# Nanobody variants against a Bradyrhizobium HEPN domain protein

The target is pEK499-p136, a HEPN domain-containing protein from Bradyrhizobium.

Target sequence: MKVLDTWVSYSDLARLIEQDTSWFSITADFVLNQLHALIRVPYELLDDYCEDYDRSSPGSRMVKKLRDADWYEYARVIRNTVSHNFRFDFSRYKPEKFPITWRGISLTPDLDGKTITFESFWHKSGYELFVVMRDFARDLPE

Starting nanobody, numbered sequentially along the chain: QVQLVETGGGLVQPGGSLRLSCTASGFLFNIKFATWYRQAPGKQRELVAVISKDGDSANYTDSVRGRFTISRDNTKNMVYLQMNSLKPEDTAVYYCNVKSAGSWGQGTQVTVSS

Computed backbone of the complex, before any changes:
């Protein structure tokens, strides 16, 4: 898959955003829309594949394996946010969900209603999240 | 815009108790989550407790579970944090947060020291 090549170019875009505030909103929208390809689509493909596999293979527990991954709940929250115009919406969450932590990064209730930004989301989170989903996909049965 | 005023902090000995209050003023009366955060010197602000809109469920960070209780009174737009069995590690500035607040309040200092 060629998504990793696209990743290198995103680092350059992030630096450009920091240098020009009048350009910031247009470039930020472009970078944020890449999250559909990097996070939402891979997440949905994994979810669909595992569900279909369990339906066709009695006794299989691929959905359980997916949901037991330490990144899964974090990925689900980010995917939901990307799918809702990049805005966190915790309206249906219960307190027991918080904090949602993966690799030292925590999603907390104060994010509700806030927009994902490349700066606030992207320290290593988006790239690392794509990588763990890719690696999970590589280990799936054919 | 919503203003948040935290009160009830102070100096207390280890094992003591404090009750923090948060008054939310302004336009929003339909508060979803209410939360308490704390920030110790040199550390990042961390989640302490969160309570649901109607007050029927809550969660806590592990270091305060069983010692702190979050509660709310939606008729008064108040959020509370009852802190029992206080430890020196609980020393921090405590902040409340509700969904529609655009910024943090000044917080209330809690100091647990002999």
């Amino acid at each position: 898959m060629k998504v990793l090549d696209t990743w290198v170019s995103y680092s350059d875009l992030a630096r450009l955003i920091e240098q020009d505030t009048s350009w910031f909103s247009i470039t930020a929208d472009f970078v944020l829309n890449q999250l559909h390809a990097l996070i939402r689509v891979p997440y949905e493909l994994l979810d669909d594949y595992c569900e279909d596999y369990d339906r066709s293979s009695p006794g299989s527990r691929m959905v359980k394996k997916l949901r037991d991954a330490d990144w899964y709940e974090y990925a689900r929250v980010i995917r939901n946010t990307v799918s809702h115009n990049f805005r966190f919406d915790f309206s249906r969450y219960k307190p027991e969900k918080f904090p949602i932590t993966w690799r030292g990064i925590s999603l907390t209730p104060d994010l509700d209603g806030k927009t994902i930004t490349f700066e606030s989301f992207w320290h290593k989170s988006g790239y690392e999240l794509f990588v763990v989903m890719r690696d999970f996909a590589r280990d799936l049965p054919e | 815009q919503v203003q948040l005023v935290e009160t009830g902090g102070g100096l207390v000995q280890p094992g003591g108790s404090l009750r923090l209050s948060c008054t939310a003023s302004g336009f929003l009366f339909n508060i979803k989550f209410a939360t308490w955060y704390r920030q110790a010197p040199g550390k990042q602000r961390e989640l302490v407790a969160v309570i649901s809109k109607d007050g029927d469920s809550a969660n806590y960070t592990d270091s305060v579970r069983g010692r702190f209780t979050i509660s709310r009174d939606n008729t008064k737009n108040m959020v509370y944090l009852q802190m029992n069995s206080l430890k020196p590690e609980d020393t921090a500035v405590y902040y409340c947060n509700v969904k529609s607040a655009g910024s943090w309040g000044q917080g209330t200092q809690v100091t647990v020291s002999s």

Nothing here has been tested in an assay, and all structures and effects on binding are model predictions.

## CDR3 and CDR1 side chains

The first mutant combines S100P and G102D in CDR3, and the modelled interface improves. Neither position holds a steady contact with the target before or after the swaps. The change appears next door, where the binder's Lys99 now rests against the target's Asp110 and hydrogen-bonds to the backbone of Asp110 and Asp112. Proline restricts a backbone and removing glycine reduces its freedom, so a better-ordered loop is a plausible cause, although the two swaps cannot be separated. This mutant becomes the baseline.

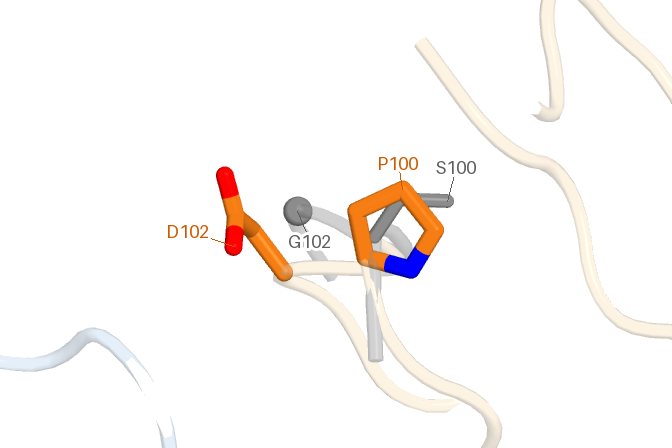
S100P and G102D, with old side chains in gray and new ones in orange; target residues, blue in these close-ups, are too distant to be drawn here. The close-ups each come from a single predicted structure, whose polar contacts are dashed; the text goes by what most predictions agree on, which may be fewer bonds.

With K32R in CDR1, the modelled interface holds level. In the baseline, the binder's Lys32 forms a salt bridge with the target's Asp112. Arginine keeps that bridge, extends its broader charged group to Asp89, and lies against Ser91 and Asp112. The chemistry suits these acidic loops, but the added contacts bring no net gain, and the swap is not kept.

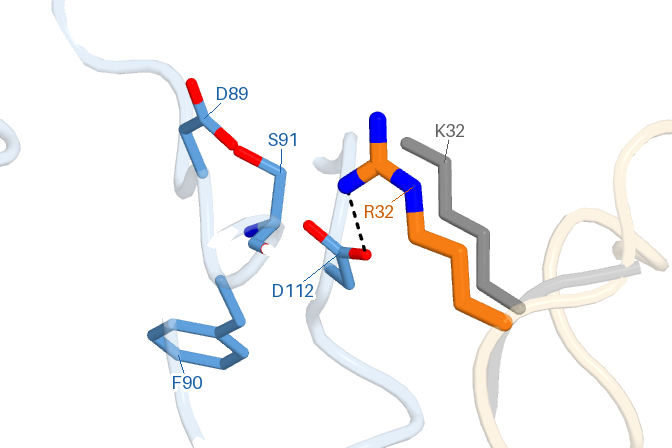
K32R with the target's Asp89, Phe90, Ser91 and Asp112.

## CDR2 and the surface around target Pro95

When S57M and N59V are made together in CDR2, the modelled interface deteriorates sharply, and the nanobody can no longer be placed with confidence. The binder's Ser57 had rested on the target's Pro95, while Asn59 had hydrogen-bonded to the backbone of Pro95 and Phe98 and touched Pro95 and Glu96. Valine has no polar side-chain group to make those bonds, and methionine is much longer than serine. Either could be responsible, and both are dropped.

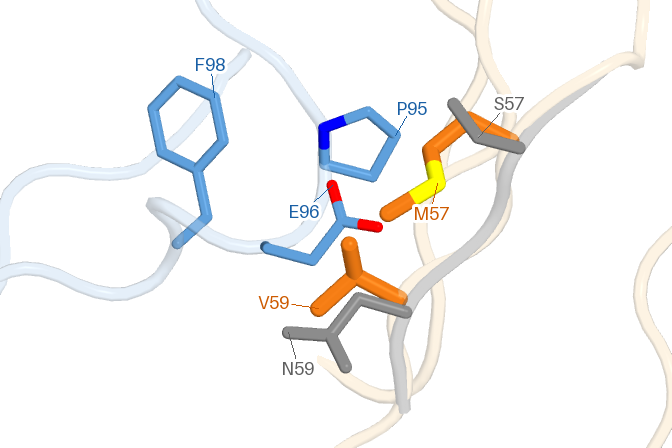
N59V and S57M laid onto the baseline pose, with the target's Pro95, Glu96 and Phe98.

A58W leaves the modelled interface essentially unchanged. Alanine at this CDR2 position only grazes the target's Pro95 and Glu96, and the much larger tryptophan does no more, which suggests that the side chain points away from the binding surface. Elsewhere, the binder's Phe33 loses touch with the target's Phe90, and the binder's Asn59 loses its hydrogen bond to Pro95. The baseline keeps Ala58.

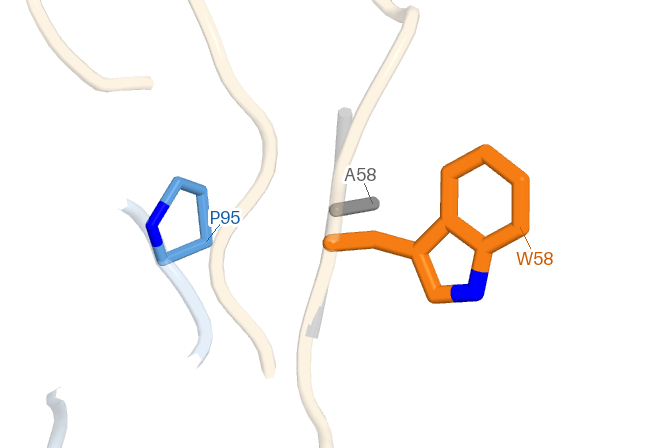
A58W beside the target's Pro95.

The next mutant, S52N in CDR2, also makes no appreciable difference to the modelled interface. Serine and asparagine both sit against the target's Pro95, and the new amide finds no hydrogen-bond partner on the target. A slightly larger polar residue appears to be tolerated, but it is not adopted.

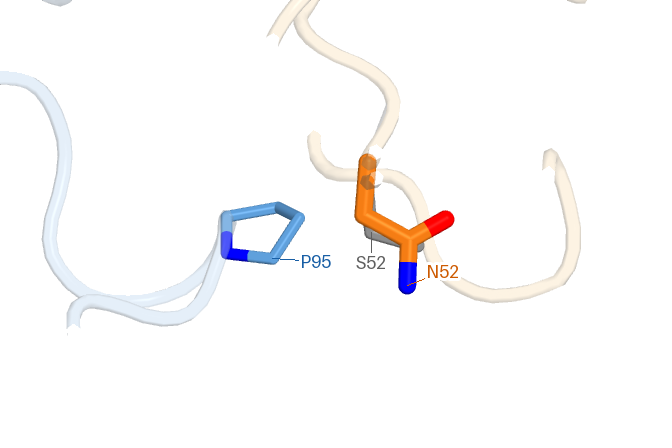
S52N beside the target's Pro95.

N59W causes the modelled interface to deteriorate severely. No reliable binding pose remains, and here the loss can be assigned to a single swap. The compact amide of the binder's Asn59 had reached the backbone of the target's Pro95 and Phe98. A rigid indole probably cannot reproduce that geometry or fit the same space, so asparagine stays.

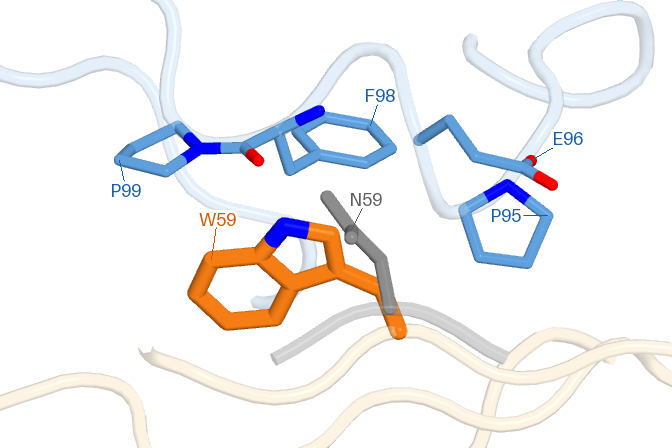
N59W with the target's Pro95, Glu96, Phe98 and Pro99.

Pairing S52A in CDR2 with N97I in CDR3 makes the modelled interface deteriorate. Alanine still meets the target's Pro95, as serine did. The binder's Asn97 had brushed the target's Asp110, whereas isoleucine has no steady partner. The binder's framework residue Trp104 also comes away from Asp110, while Lys32 gains contact with the target's Ser91. Looser packing around Asp110 may explain the decline, but neither swap is tested alone, and neither is retained.

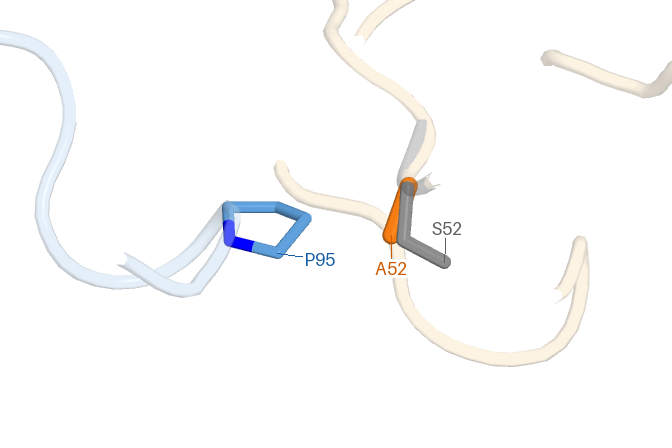
S52A beside the target's Pro95.

For T35N in CDR1 with S57R in CDR2, the modelled interface deteriorates greatly and the pose becomes uncertain. The binder's Thr35 had lain against the target's Pro109, and Ser57 against Pro95. Asparagine gives up threonine's methyl group, and arginine brings a long, charged chain next to a proline ring and near the target's Lys94. Both are plausible mismatches, but their shares are unknown. The baseline stands.

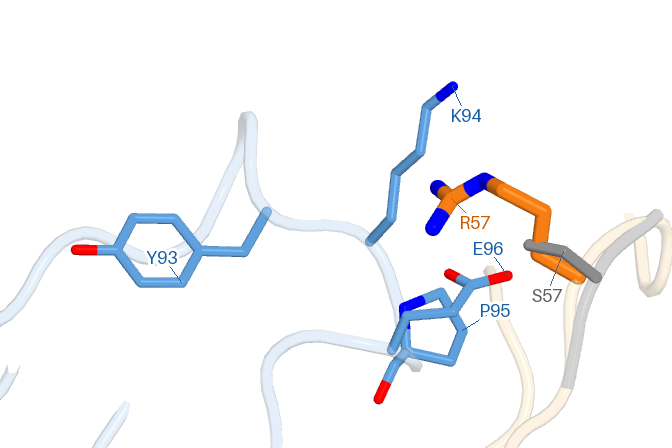
S57R laid onto the baseline pose, with the target's Tyr93, Lys94, Pro95 and Glu96.

With N59Y alone, the modelled interface deteriorates, and the nanobody settles in a shifted position. Tyrosine lies against the target's Pro95, Phe98 and Pro109 but makes none of asparagine's backbone hydrogen bonds. In the new pose, the binder's Ser57 touches the target's Glu96 and bonds to its backbone. The binder's Phe33 picks up Ser91 on the target while losing Tyr93, Phe98 and Pro109. The new ring thus seems to gain its packing at the expense of Phe33, and the swap is discarded.

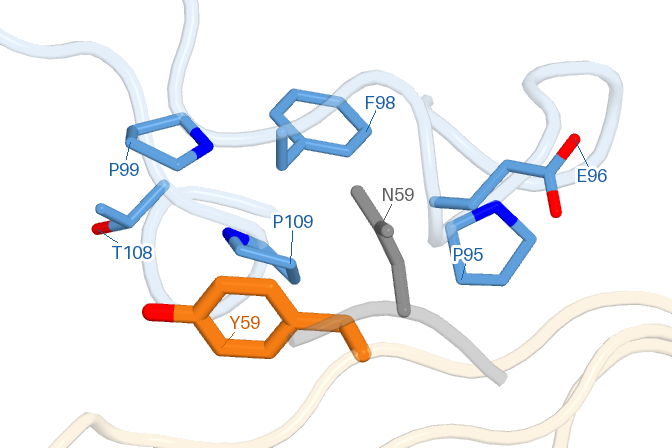
N59Y with the target's Pro95, Glu96, Phe98, Pro99, Thr108 and Pro109.

## CDR1 and the target's ring-lined patch

The CDR1 swap F33N makes the modelled interface deteriorate steeply. In the baseline, the binder's Phe33 nestles among the target's Phe90, Tyr93, Pro95, Phe98 and Pro109, a cluster of aromatic and proline rings. With asparagine, no dependable pose is found. A short polar amide would be expected to leave this largely nonpolar patch unfilled, and the swap is not kept.

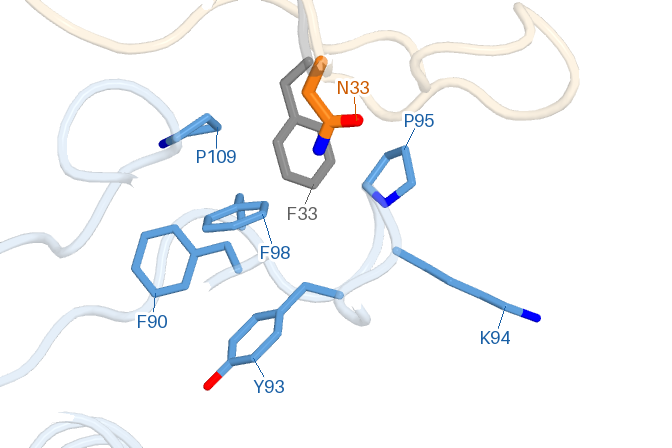
F33N laid onto the baseline pose, with the target's Phe90, Tyr93, Lys94, Pro95, Phe98 and Pro109.

Under F33Q, the modelled interface again deteriorates drastically, with no trustworthy placement of the nanobody. Glutamine reaches farther than asparagine, but it still offers an amide where the target's rings had met a flat hydrophobic face. Extra length evidently does not compensate, and the binder retains Phe33.

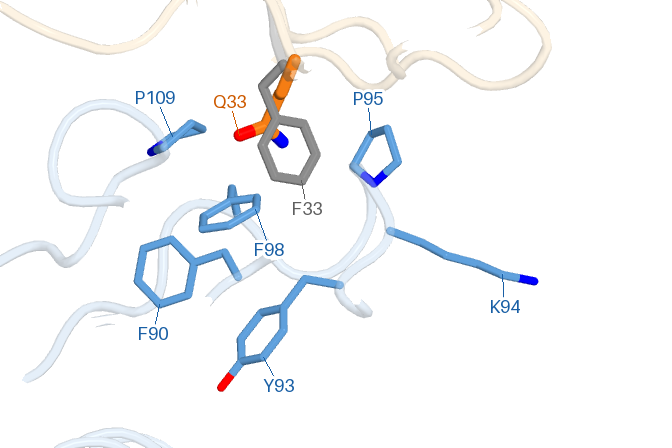
F33Q laid onto the baseline pose, with the target's Phe90, Tyr93, Lys94, Pro95, Phe98 and Pro109.

## Contacts across the CDRs and near target Asp112

K99N in CDR3 improves the modelled interface. The binder's Lys99 had lain along the target's Asp110 and Asp112 and hydrogen-bonded to their backbone, without forming a salt bridge. Asparagine exchanges these contacts for a hydrogen bond to the backbone of Pro109. The binder's framework residue Leu47 gains contact with the target's Thr108, while Phe33 loses the target's Phe90. A positive charge is apparently unnecessary here despite the acidic neighbours, and a shorter polar side chain may fit more easily. The mutant becomes the baseline.

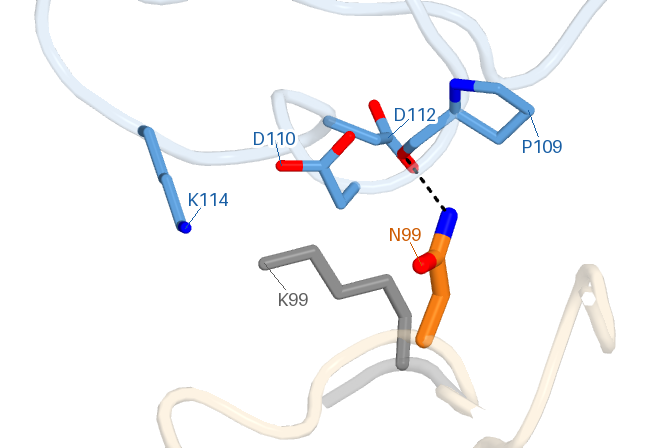
K99N with the target's Pro109, Asp110, Asp112 and Lys114.

Combining V50R and N59G in CDR2 makes the modelled interface deteriorate so heavily that no confident binding mode is left. The binder's Val50 had packed against the target's Pro95 and Pro109, a poor setting for a long, charged arginine. Glycine at position 59 meanwhile removes the side chain that bonded to the backbone of Pro95 and Phe98. Either change could be enough, and both are rejected.

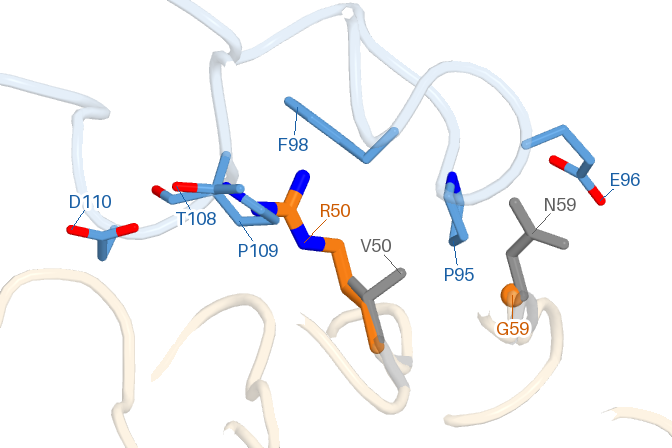
V50R and N59G laid onto the baseline pose, with the target's Pro95, Glu96, Phe98, Thr108, Pro109 and Asp110.

The next mutant carries K32R in CDR1 and N99S in CDR3, and the modelled interface improves. As before, arginine adds a salt bridge with the target's Asp89 to the one with Asp112, and rests on Ser91 and Asp112. Serine gives up asparagine's bond to the Pro109 backbone and instead touches and hydrogen-bonds to Asp112. Nearby, the binder's Pro100 now meets Asp112, and its Asp102 forms a salt bridge with the target's Lys114. The binder's Phe33 regains the target's Phe90, although Thr35 loses Pro109.

A smaller residue at position 99 may let CDR3 settle closer to the target. K32R alone was neutral on an earlier baseline, but N99S is not tested separately, so the gain belongs to the pair. Both swaps enter the baseline.

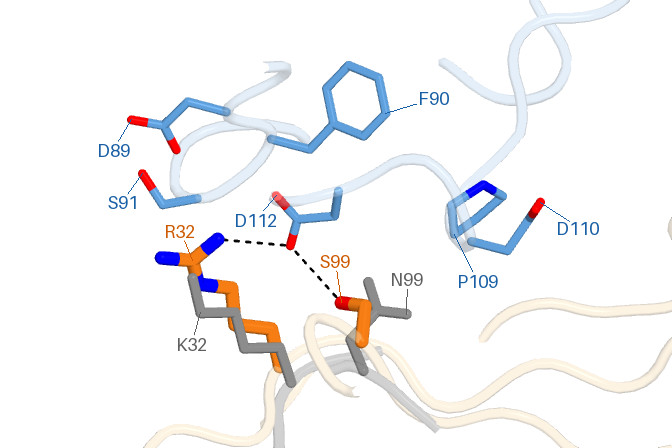
K32R and N99S with the target's Asp89, Phe90, Ser91, Pro109, Asp110 and Asp112.

With F33L in CDR1 and S57Q in CDR2, the modelled interface deteriorates by a wide margin. Leucine preserves contact with the target's Pro95, Phe98 and Pro109 but does not reach Phe90 or Tyr93. Glutamine rests on Pro95, which the binder's Ser57 only skims in this baseline. The salt bridge from the binder's Asp102 to the target's Lys114 also disappears. Incomplete filling of the aromatic patch would agree with the other swaps at position 33, though S57Q may contribute. Neither is carried forward.

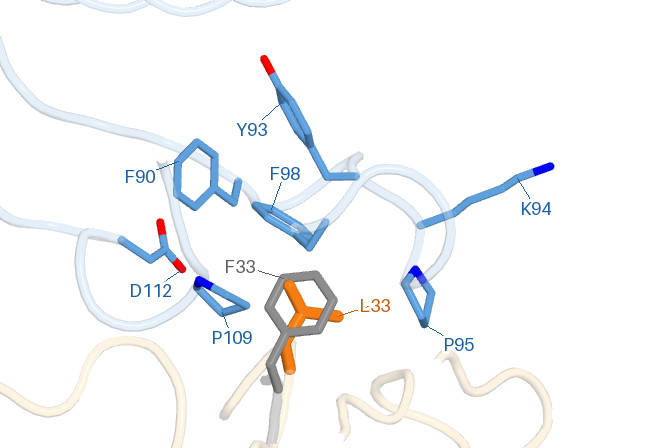
F33L with the target's Phe90, Tyr93, Lys94, Pro95, Phe98, Pro109 and Asp112.

The modelled interface stays about the same with A34I in CDR1 and A58T in CDR2. Position 34 has no steady target contact in either form, and threonine at 58 remains as marginal to the target's Pro95 and Glu96 as alanine was. Other contacts rearrange. The binder's Arg32 gains Phe90 on the target but loses its Asp89 salt bridge and its packing against Asp112. The binder's Ser99 moves its hydrogen bond from Asp112 to the Pro109 backbone, and its Asn59 adds one to the Glu96 backbone. These exchanges seem to cancel, and the baseline is unchanged.

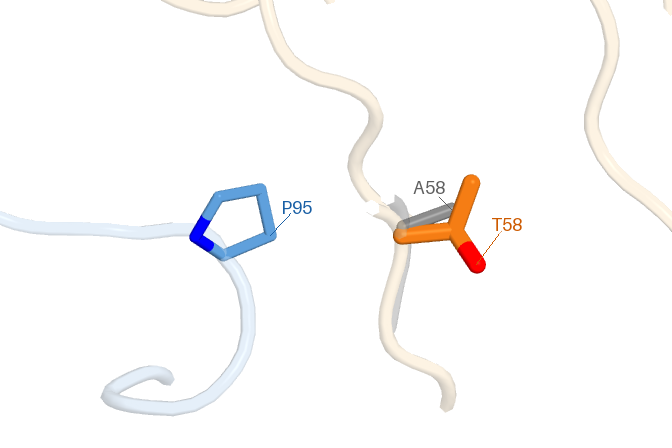
A58T beside the target's Pro95.

N97Y and P100L, both in CDR3, together make the modelled interface deteriorate. Tyrosine packs against the target's Asp110, which asparagine only brushed, and hydrogen-bonds to Lys114. Leucine merely grazes Asp112 and Gly113, where proline had sat against Asp112. The binder's Thr35 recovers the target's Pro109, but Asp102 loses its salt bridge to Lys114. Tyrosine may compete for that lysine, or the loop may loosen without proline. The pair is dropped.

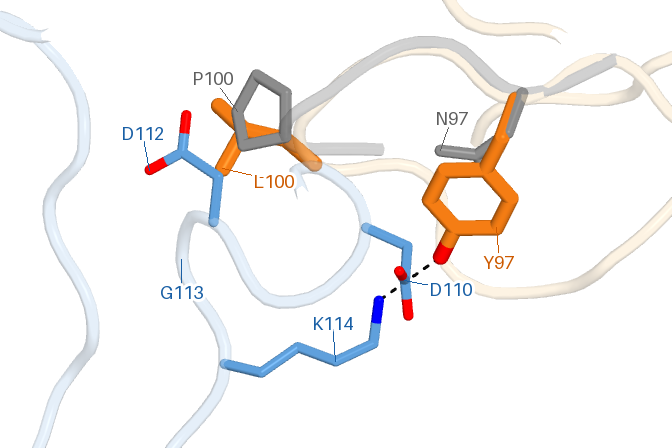
N97Y and P100L with the target's Asp110, Asp112, Gly113 and Lys114.

On its own, A34I leaves the modelled interface much as it was. Like alanine, isoleucine makes no lasting contact with the target. The binder's Arg32, Asn59 and Ser99 nevertheless exchange partners just as they did when A58T was also present. A34I is therefore sufficient for that rearrangement, presumably through an indirect effect on the nanobody's own packing. It is not adopted.

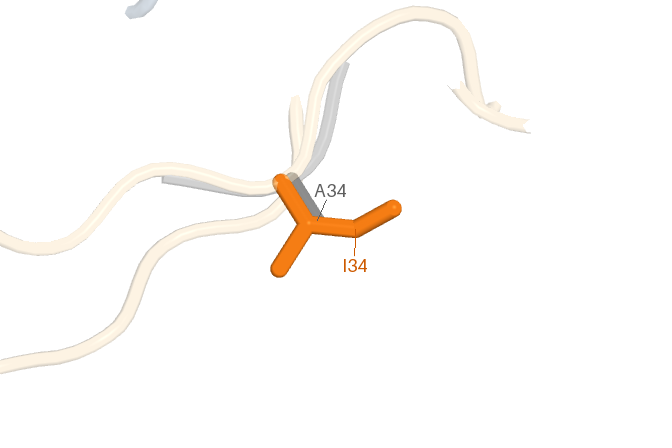
A34I, with no target residue near enough to be drawn.

## The complete interface

The best design carries K32R, K99S (reached by way of asparagine), S100P and G102D. Its modelled interface is greatly improved over the start, although the prediction is only moderately confident.

Final nanobody sequence: QVQLVETGGGLVQPGGSLRLSCTASGFLFNIRFATWYRQAPGKQRELVAVISKDGDSANYTDSVRGRFTISRDNTKNMVYLQMNSLKPEDTAVYYCNVSPADSWGQGTQVTVSS

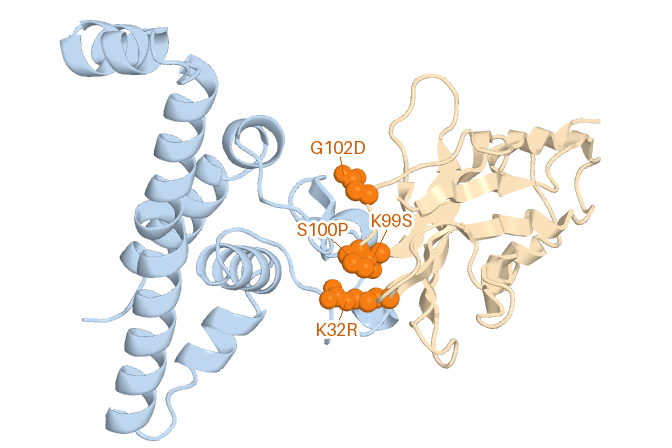
The final complex, with the target in pale blue, the binder in pale orange and side chains that differ from the start as orange spheres.

The predictions favor an aromatic ring at binder position 33, filling the patch formed by the target's Phe90, Tyr93, Pro95, Phe98 and Pro109, and a compact amide at 59, bonding to the backbone of Pro95 and Phe98. They argue against polar amides at 33 and large aromatics at 59. Compact Val50 and Ser52 also cover Pro95. Mutants with long side chains at binder position 50 or 57 fare badly, though always alongside another swap. The binder's framework supplies Tyr37, Leu47 and Trp104 against the target's Thr108 to Asp110 stretch, with Tyr37 hydrogen-bonding to Asp110, but these positions are untested.

Around the target's Asp89, Asp112 and Lys114, the predictions favor a basic residue at binder position 32, a small polar one at 99, and proline at 100 together with an acid at 102. Mutants that enlarge the binder's Asn97 deteriorate, again only in combination, and added bulk at 34 or 58 brings no predicted benefit. The preferred binder keeps Phe33 and Asn59 in place and complements the charged edge of the site, while avoiding new contacts that displace existing ones.